The target was the very short patch repair protein from Actinomycetes.

Target sequence: MSRQRSKNTAPEVRVRKILHSRGIRFRTDVKLEADLRTRADIAWRQLGLAIFIDGCFWHGCPEHATRPAANADWWARKLDNNVERDRQTDAVLRGRGWMVRRYWEHECADSVADDISSVINLLRLRPDRP

Starting minibinder: SEAERREIEAAFRRAFARRPRTEDEFDRLMKAIDKRFGPLVIALGDPELIEAFIQAFIESMQRHERDQARRRRAAR

In silico complex, binder last:
């Protein structure tokens, strides 16, 4: 049996496959602003929509946080800083007109795709938006 | 499974072979691993493996800070 049959693909890839099957075109790994290092996992520049699919480990998921016992103080600060960085990034992007949506990688890919589709539909109904 | 765990461990070893020198570089390496394995990192996550890489990174950061301090003194 192939090892890959028991291995899940990246959750981001699963969401993208669902969007593609629905006829939704998108860009991936998008640098949103020239002066920001932030890259969105999925984006629609014309709609001003940026999607981040956050890994549960790295972004401090409250349901799935795993923390090594050694260096616990370093980890607490590191994860807190990651959360604060995400908050600051979202605020900056929103201040520049981006619609920002963050999803956990543990969320059901179909549900995430449904929510993204709904946001796209709402943004397309805005006649004054760029 | 055992094979999936070994693959995750190999990915960590490969990613950190070049030892990150900055927090941004460390973040990129951790994000890349997170993207490749997603929920498997959580399901198969071995705190001892993760601790080993974090300890190596912390050690590297401490060494870098001492080198920078020496360079600042020498440059003055």
């Amino acid at each position: 049996m192939s090892r890959q049959r028991s291995k899940n693909t990246a959750p981001e890839v699963r969401v993208r496959k669902i969007l593609h099957s629905r006829g939704i075109r998108f860009r991936t790994d998008v640098k949103l602003e020239a002066d920001l290092r932030t890259r969105a996992d999925i984006a629609w520049r014309q709609l001003g929509l940026a999607i981040f699919i956050d890994g549960c480990f790295w972004h401090g998921c409250p349901e799935h946080a795993t923390r090594p016992a050694a260096n616990a103080d370093w980890w607490a600060r590191k994860l807190d800083n990651n959360v604060e960085r995400d908050r600051q990034t979202d605020a900056v992007l929103r201040g520049r007109g981006w619609m920002v949506r963050r999803y956990w990688e543990h969320e059901c890919a179909d549900s995430v795709a449904d929510d993204i589709s709904s946001v796209i539909n709402l943004l397309r109904l805005r006649p004054d938006r760029p | 499974s055992e094979a999936e765990r070994r693959e995750i461990e190999a990915a960590f070893r490969r990613a950190f072979a070049r030892r990150p020198r900055t927090e941004d570089e460390f973040d990129r390496l951790m994000k890349a691993i997170d993207k490749r394995f997603g929920p498997l990192v959580i399901a198969l996550g071995d705190p001892e493996l993760i601790e080993a890489f974090i300890q190596a990174f912390i050690e590297s950061m401490q060494r870098h800070e001492r080198d920078q301090a020496r360079r600042r003194r020498a440059a003055r």

All structures and binding outcomes described here were computational predictions, and none was measured.

## Trial 1: D24K/K35E

Two charges on the binder's second helix were reversed by D24K/K35E. The model could not place the starting design reliably on the target, so the old residues had no known partners. The pair was predicted to be damaging. The variant's placement was also uncertain, leaving the result unexplained, and the starting design remained the parent sequence.

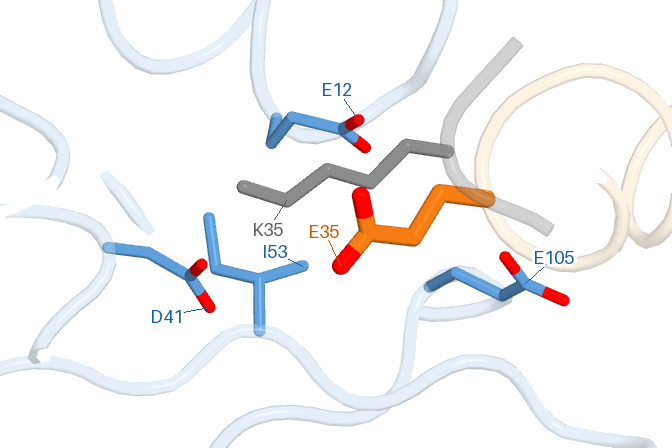
K35E with target E12, D41, I53 and E105, showing the old side chain in gray, the new one in orange and target residues in blue. Throughout, dashed lines are the polar contacts of just the one model drawn; the description keeps to bonds found in a majority of the models.

## Trial 2: E23K/R36E

E23K/R36E reversed two other charges on helix 2, neither with an established contact. Computed binding went down, and both were dropped. No dependable complex emerged to suggest why.

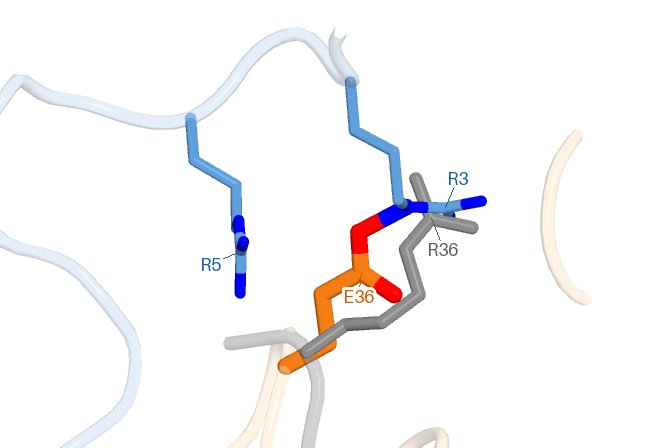
R36E with target R3 and R5.

## Trial 3: E51V

On helix 3, E51V exchanged an acid with no known partner for a small, branched hydrophobic residue. Predicted binding stayed about level. The binder's position was still unresolved, and E51 was kept.

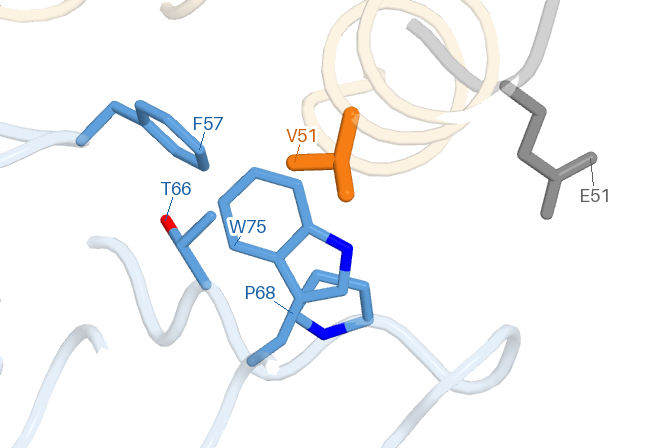
E51V with target F57, T66, P68 and W75, the old binder overlaid on the new pose.

## Trial 4: D34E

D34E lengthened an acidic side chain on helix 2, its contacts unknown, by one methylene. By the model, the variant was about as likely to bind as the parent sequence. It had no reliable placement either and was not adopted.

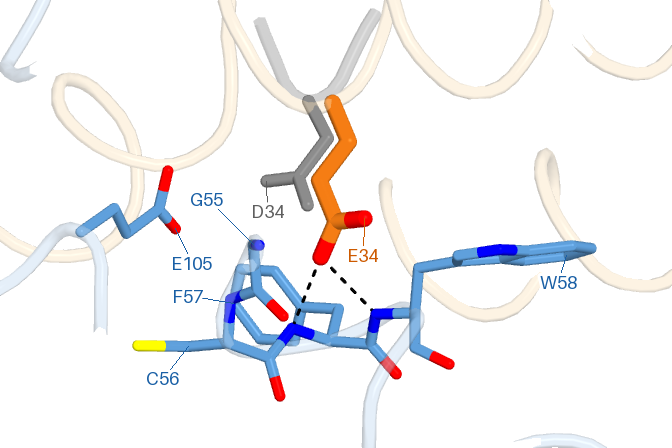
D34E with target G55, C56, F57, W58 and E105.

## Trial 5: I50V/I54L

I50V/I54L shortened one helix 3 isoleucine and moved the branch point of another, neither having assignable contacts. These substitutions were predicted to be tolerated, without benefit. The docking remained uncertain, and both isoleucines stayed.

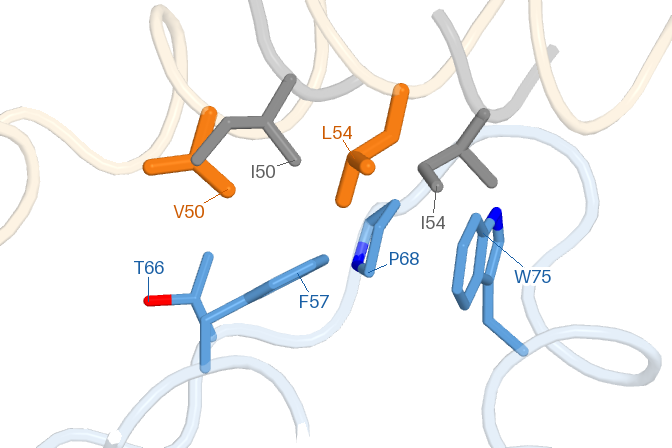
I50V/I54L with target F57, T66, P68 and W75, the old binder superimposed on the new pose.

## Trial 6: E4K/Q55M

E4K/Q55M reversed a charge on helix 1 and replaced an amide on helix 3 with a thioether. What the old residues touched was unknown. Computed binding hardly moved, the complex was still poorly defined, and the parent sequence was retained.

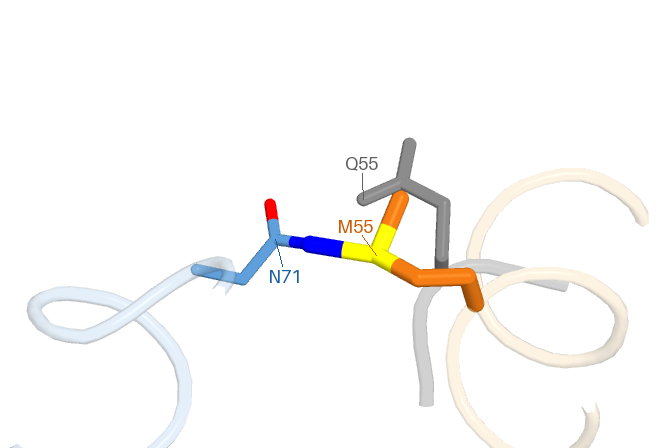
Q55M with target N71.

## Trial 7: L44E/H64F

L44E/H64F put an acid in place of a helix 2 leucine and a phenyl ring in place of a helix 3 histidine, again at positions without known partners. The variant was predicted to bind far better and became the parent sequence.

The model now placed the binder with confidence, yet neither E44 nor F64 made a consistent contact with the target. The effect may have been indirect, through the binder's own packing or the removal of a competing hydrophobic patch. The contacts did not explain it, and neither substitution was tested alone.

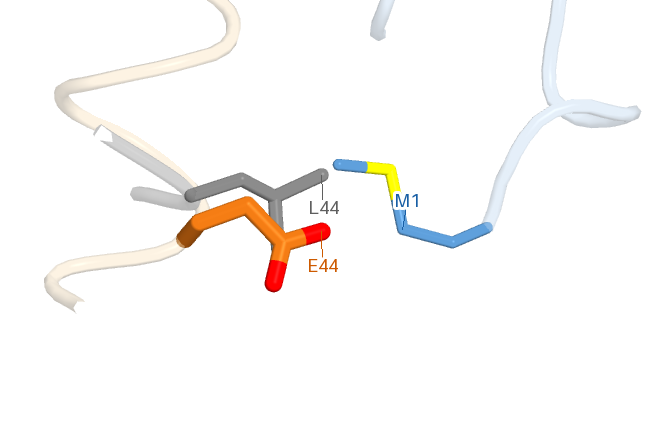
L44E with target M1, the old binder overlaid on the new pose.

## Trial 8: F26M

Binder F26, on helix 2, rested against target W58, and F26M replaced its rigid ring with a flexible chain. The substitution was predicted to be advantageous and was carried forward. M26 had no persistent target contact, so no new interaction accounted for the gain. Removing the ring may have left more room for W58 among neighbouring binder residues.

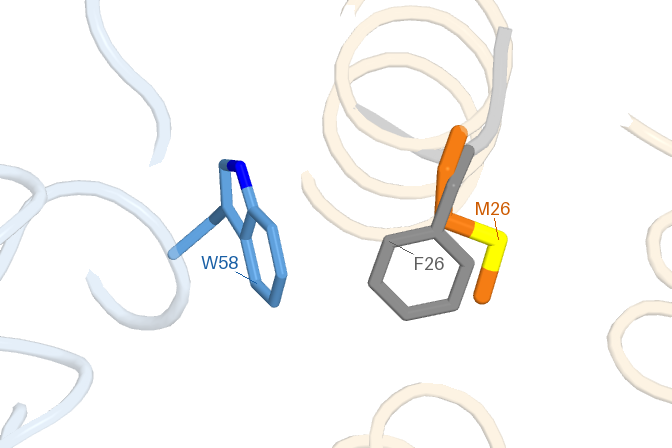
F26M with target W58.

## Trial 9: Q55R/I58L

Q55R/I58L altered two helix 3 residues. Q55 had hydrogen-bonded to target N71 and the backbone of A70, while I58 lay against target N71, W74 and W75. The model rated the variant less likely to bind, and it was set aside.

L58 kept the same partners, but R55 held none. Binder I54 gained target T66, and binder K31 left target H59. Losing the glutamine's hydrogen bonds was a plausible cause, although the leucine's different shape could have contributed.

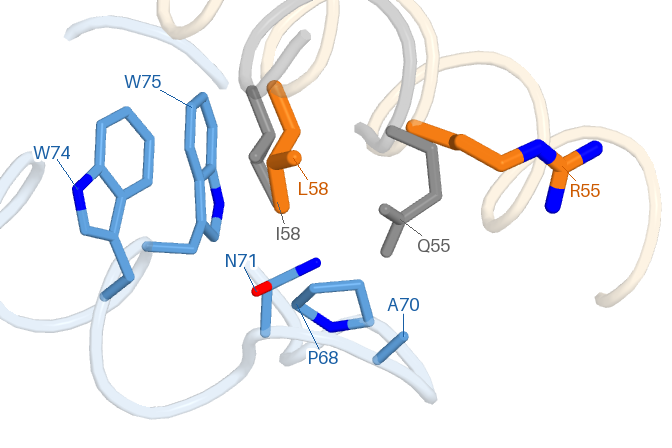
Q55R/I58L with target P68, A70, N71, W74 and W75.

## Trial 10: K35Y

K35Y replaced a helix 2 lysine that formed salt bridges with target E12 and D41, hydrogen-bonded to the I53 backbone and touched E105. Computed binding fell, so K35 stayed.

The tyrosine lay against target A10, P11, E12 and I53 and hydrogen-bonded to D41 and the I53 backbone, but the lysine's salt bridges were gone. Binder D27 also lost its hydrogen bond to target W58. This acidic site seemed to prefer a positive charge at position 35, even with binder K31 now pairing with D41.

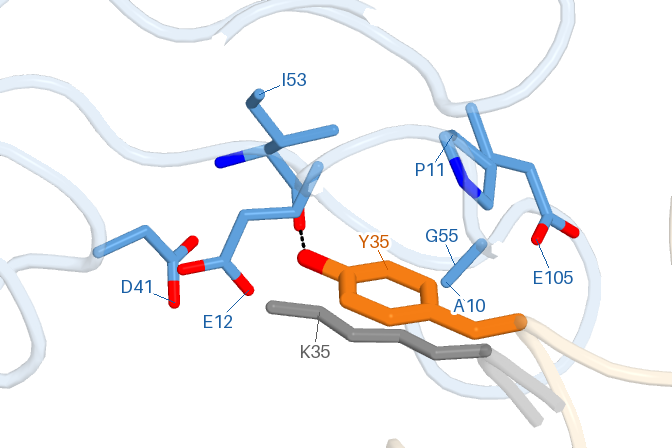
K35Y with target P11, E12, D41, I53 and E105.

## Trial 11: D34L/M61Q

D34L/M61Q made a helix 2 position hydrophobic and a helix 3 position polar. D34 had nestled against target G55, F57 and W58, hydrogen-bonding to the backbone of the last two. M61 had touched target W58, W74 and K78. The pair was predicted to be severely damaging and was discarded.

L34 reached only W58, while Q61 kept W74 and K78. Leucine's side chain cannot accept hydrogen bonds from backbone amides, which probably mattered, though the two effects were not separated.

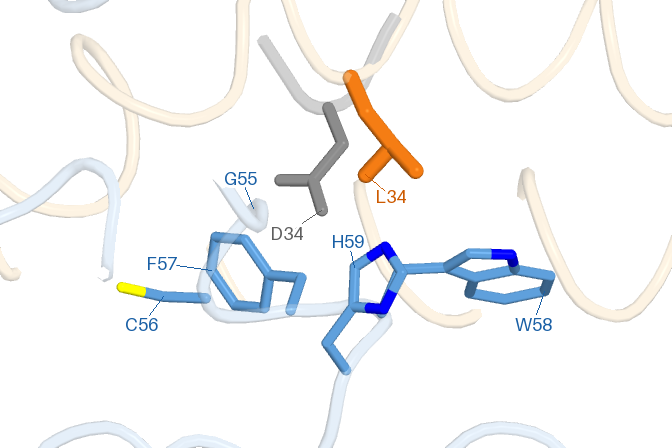
D34L with target G55, C56, F57, W58 and H59.

## Trial 12: A43G

A43G removed a methyl group from helix 2, at a position with no lasting target contact. The substitution was predicted to be tolerated, with binding essentially unchanged. Glycine did not engage the target either, which probably explained the indifference, and the parent sequence kept A43.

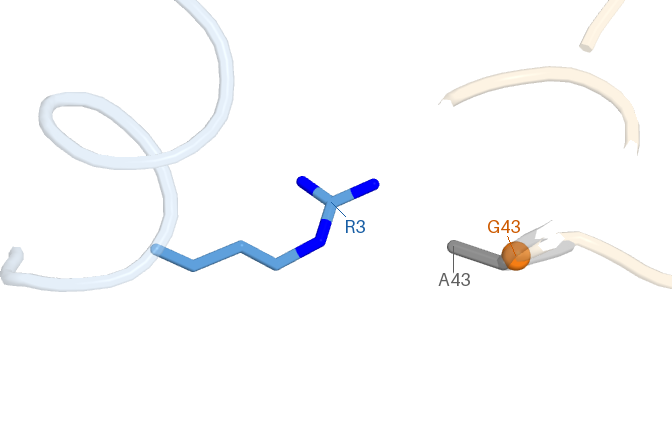
A43G with target R3.

## Trial 13: D34M/K35R

D34M/K35R changed both the aspartate that held the backbone of target F57 and W58 and the lysine that paired with target E12 and D41. This variant was predicted to bind worse and was not kept.

R35 preserved the salt bridges and the bond to the target's I53 backbone. M34 touched target F57 and W58 without hydrogen-bonding to them. That made the missing aspartate the likelier cause, although arginine was never tested alone.

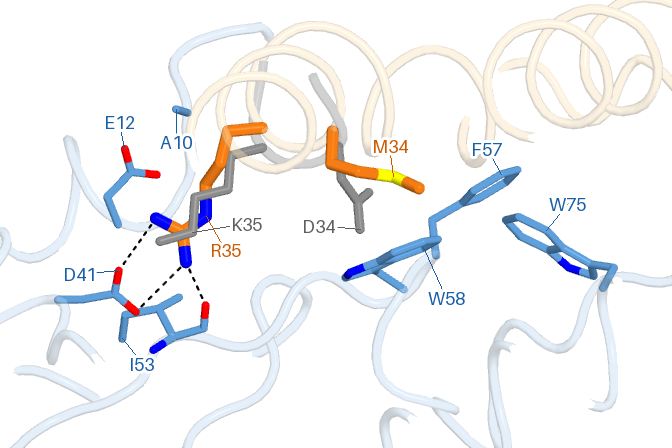
D34M/K35R with target E12, D41, I53, F57 and W58.

## Trial 14: D34E

D34E was tried again, now in a parent sequence where D34 was seated against the backbone of target F57 and W58. Computed binding went down, and aspartate was retained.

E34 hydrogen-bonded to the backbone of target C56, F57 and W58, and salt bridges formed elsewhere. However, binder D27 and binder F57 both lost contact with target W58. The longer side chain probably disturbed the fit around that tryptophan. In trial 4, there may have been no settled interface to disturb.

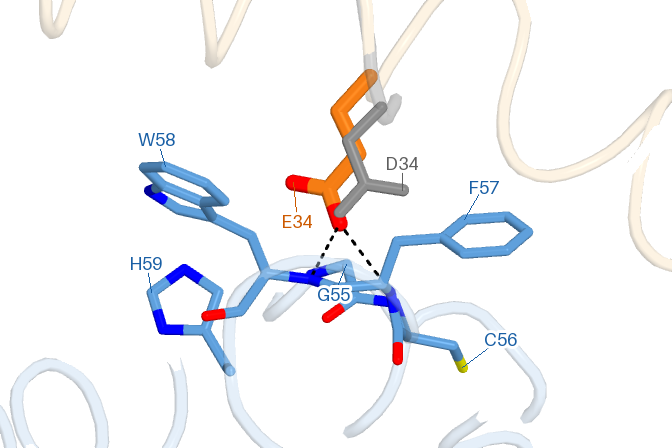
D34E with target G55, C56, F57, W58 and H59.

## Trial 15: D34N/E65K

D34N/E65K neutralized the backbone-binding aspartate and reversed the charge of helix 3 residue E65, which only grazed target W74. By the model, the variant was much less likely to bind, and it was dropped.

N34 touched target W58 but made no backbone hydrogen bonds, and K65 had no regular partner. Since asparagine is close to aspartate in size, the site appeared to need the carboxylate as well as the short reach. A cost from E65K could not be excluded.

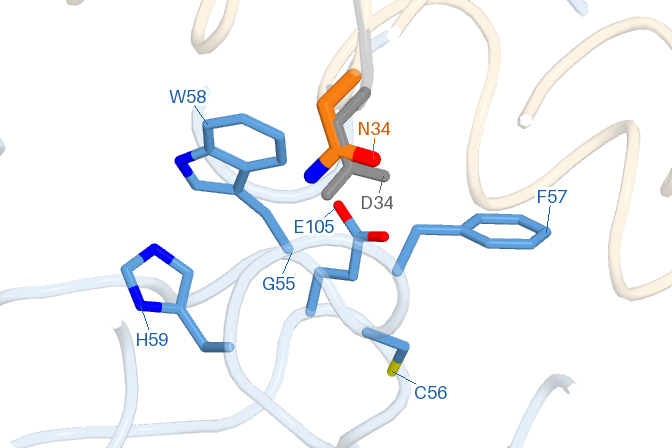
D34N with target G55, C56, F57, W58, H59 and E105.

## Trial 16: M30D

M30D introduced a short acid on helix 2, where methionine had leaned on target W58. Computed binding dropped sharply, so M30 stayed.

D30 still touched W58, hydrogen-bonded to it and formed a salt bridge with target K78. But the binder shifted, and its D34 lost the bond to the target's F57 backbone while gaining one to G55. The new polar contacts probably could not repay the cost of stripping water from a charge beside an aromatic ring.

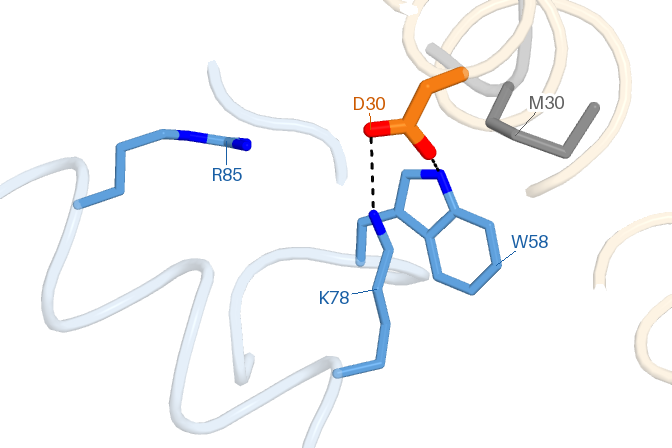
M30D with target W58, K78 and R85.

## Trial 17: F57M/M61A

F57M/M61A reduced two side chains on helix 3. Binder F57 had contacted target W58 and W75, and M61 had contacted target W58, W74 and K78. The variant was predicted to bind better and became the parent sequence.

M57 kept both tryptophans and added target F57, while A61 touched only W74. Binder E23 gained a salt bridge with target K78, and binder M26 now met W58. Less bulk may have let the helices settle around the target's aromatic rings, but neither substitution could be credited alone.

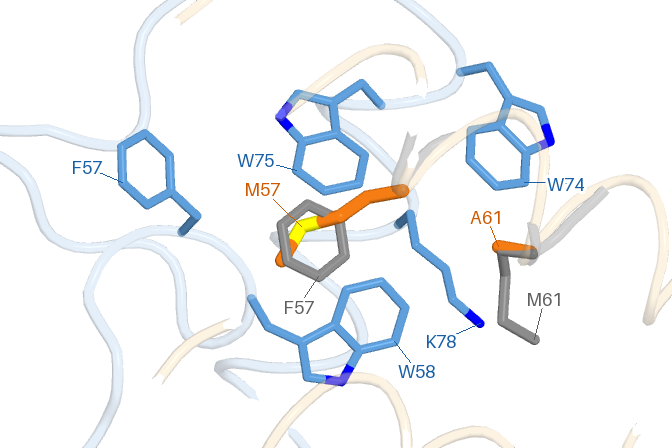
Binder F57M/M61A with target F57, W58, W74, W75 and K78.

## Trial 18: E23A/M57W

E23A/M57W removed a helix 2 acid paired with target K78 and R85, and enlarged the methionine lying among target F57, W58 and W75. The model predicted much weaker binding, and neither substitution was adopted.

A23 had no stable contact, whereas W57 kept the methionine's partners. Binder M26 lost target W58, K31 lost target H59, and Q55 lost its bond to target N71. Both the missing salt bridges and crowding by the indole could have been responsible.

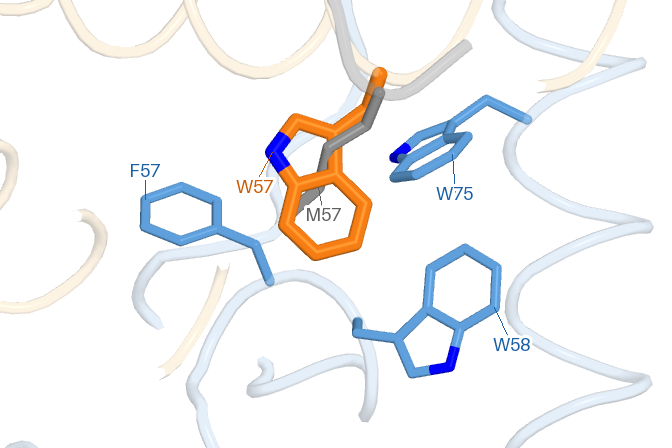
M57W with target F57, W58 and W75.

## Trial 19: Q55L/M57Y

Q55L/M57Y replaced the glutamine bonded to target A70 and N71, together with the methionine among the target's aromatic rings. The pair was predicted to be strongly damaging and was discarded.

L55 merely brushed target P68 and A70, although binder Q62 picked up a hydrogen bond to N71. Y57 kept target W58 and W75, but neither it nor binder I54 reached target F57. The loss of the glutamine's bonds and a poorer fit of the rigid ring were both plausible causes.

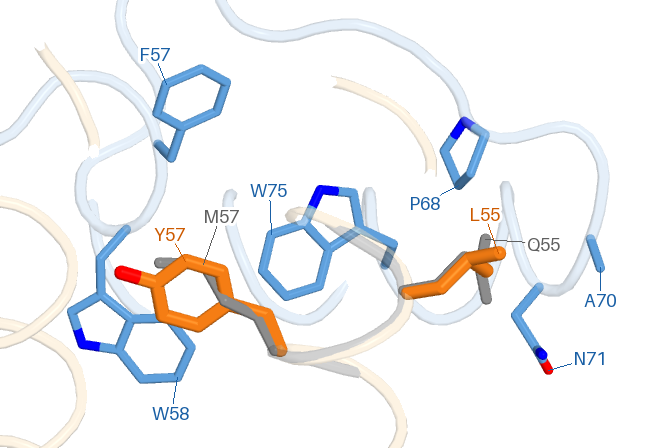
Q55L/M57Y with target F57, W58, P68, A70, N71 and W75.

## Final design

The best design carried F26M/L44E/F57M/M61A/H64F and was predicted to bind far better than the start, with a confidently modelled interface.

Final sequence: SEAERREIEAAFRRAFARRPRTEDEMDRLMKAIDKRFGPLVIAEGDPELIEAFIQAMIESAQRFERDQARRRRAAR

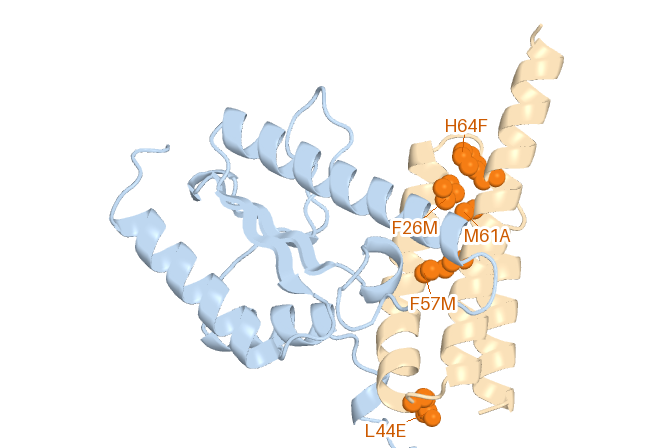
The whole final complex, with the target pale blue, the binder pale orange and side chains that differ from the start as orange spheres.

## What the predictions favored

The predictions favored hydrophobic side chains of modest bulk around target F57, W58, W74 and W75. Binder M26, M30, V41 and I42 on helix 2, with F53, I54, M57, I58 and A61 on helix 3, covered these rings.

Polar residues anchored that surface. Binder position 34 was best served by aspartate against the backbone of target F57 and W58, and position 35 by a positive charge facing target E12 and D41. Glutamine at 55 bonded to target A70 and N71, while the acids at 23, 24 and 27 met the target's basic R37, K78 and R85.

Single substitutions argued against aspartate at 30, glutamate at 34 and aromatic rings at 26 or 35. Paired ones argued, less directly, against neutral residues at 34, large rings at 57, and removing E23 or Q55. Added salt bridges did not rescue predicted binding when the fit around target W58 was disturbed.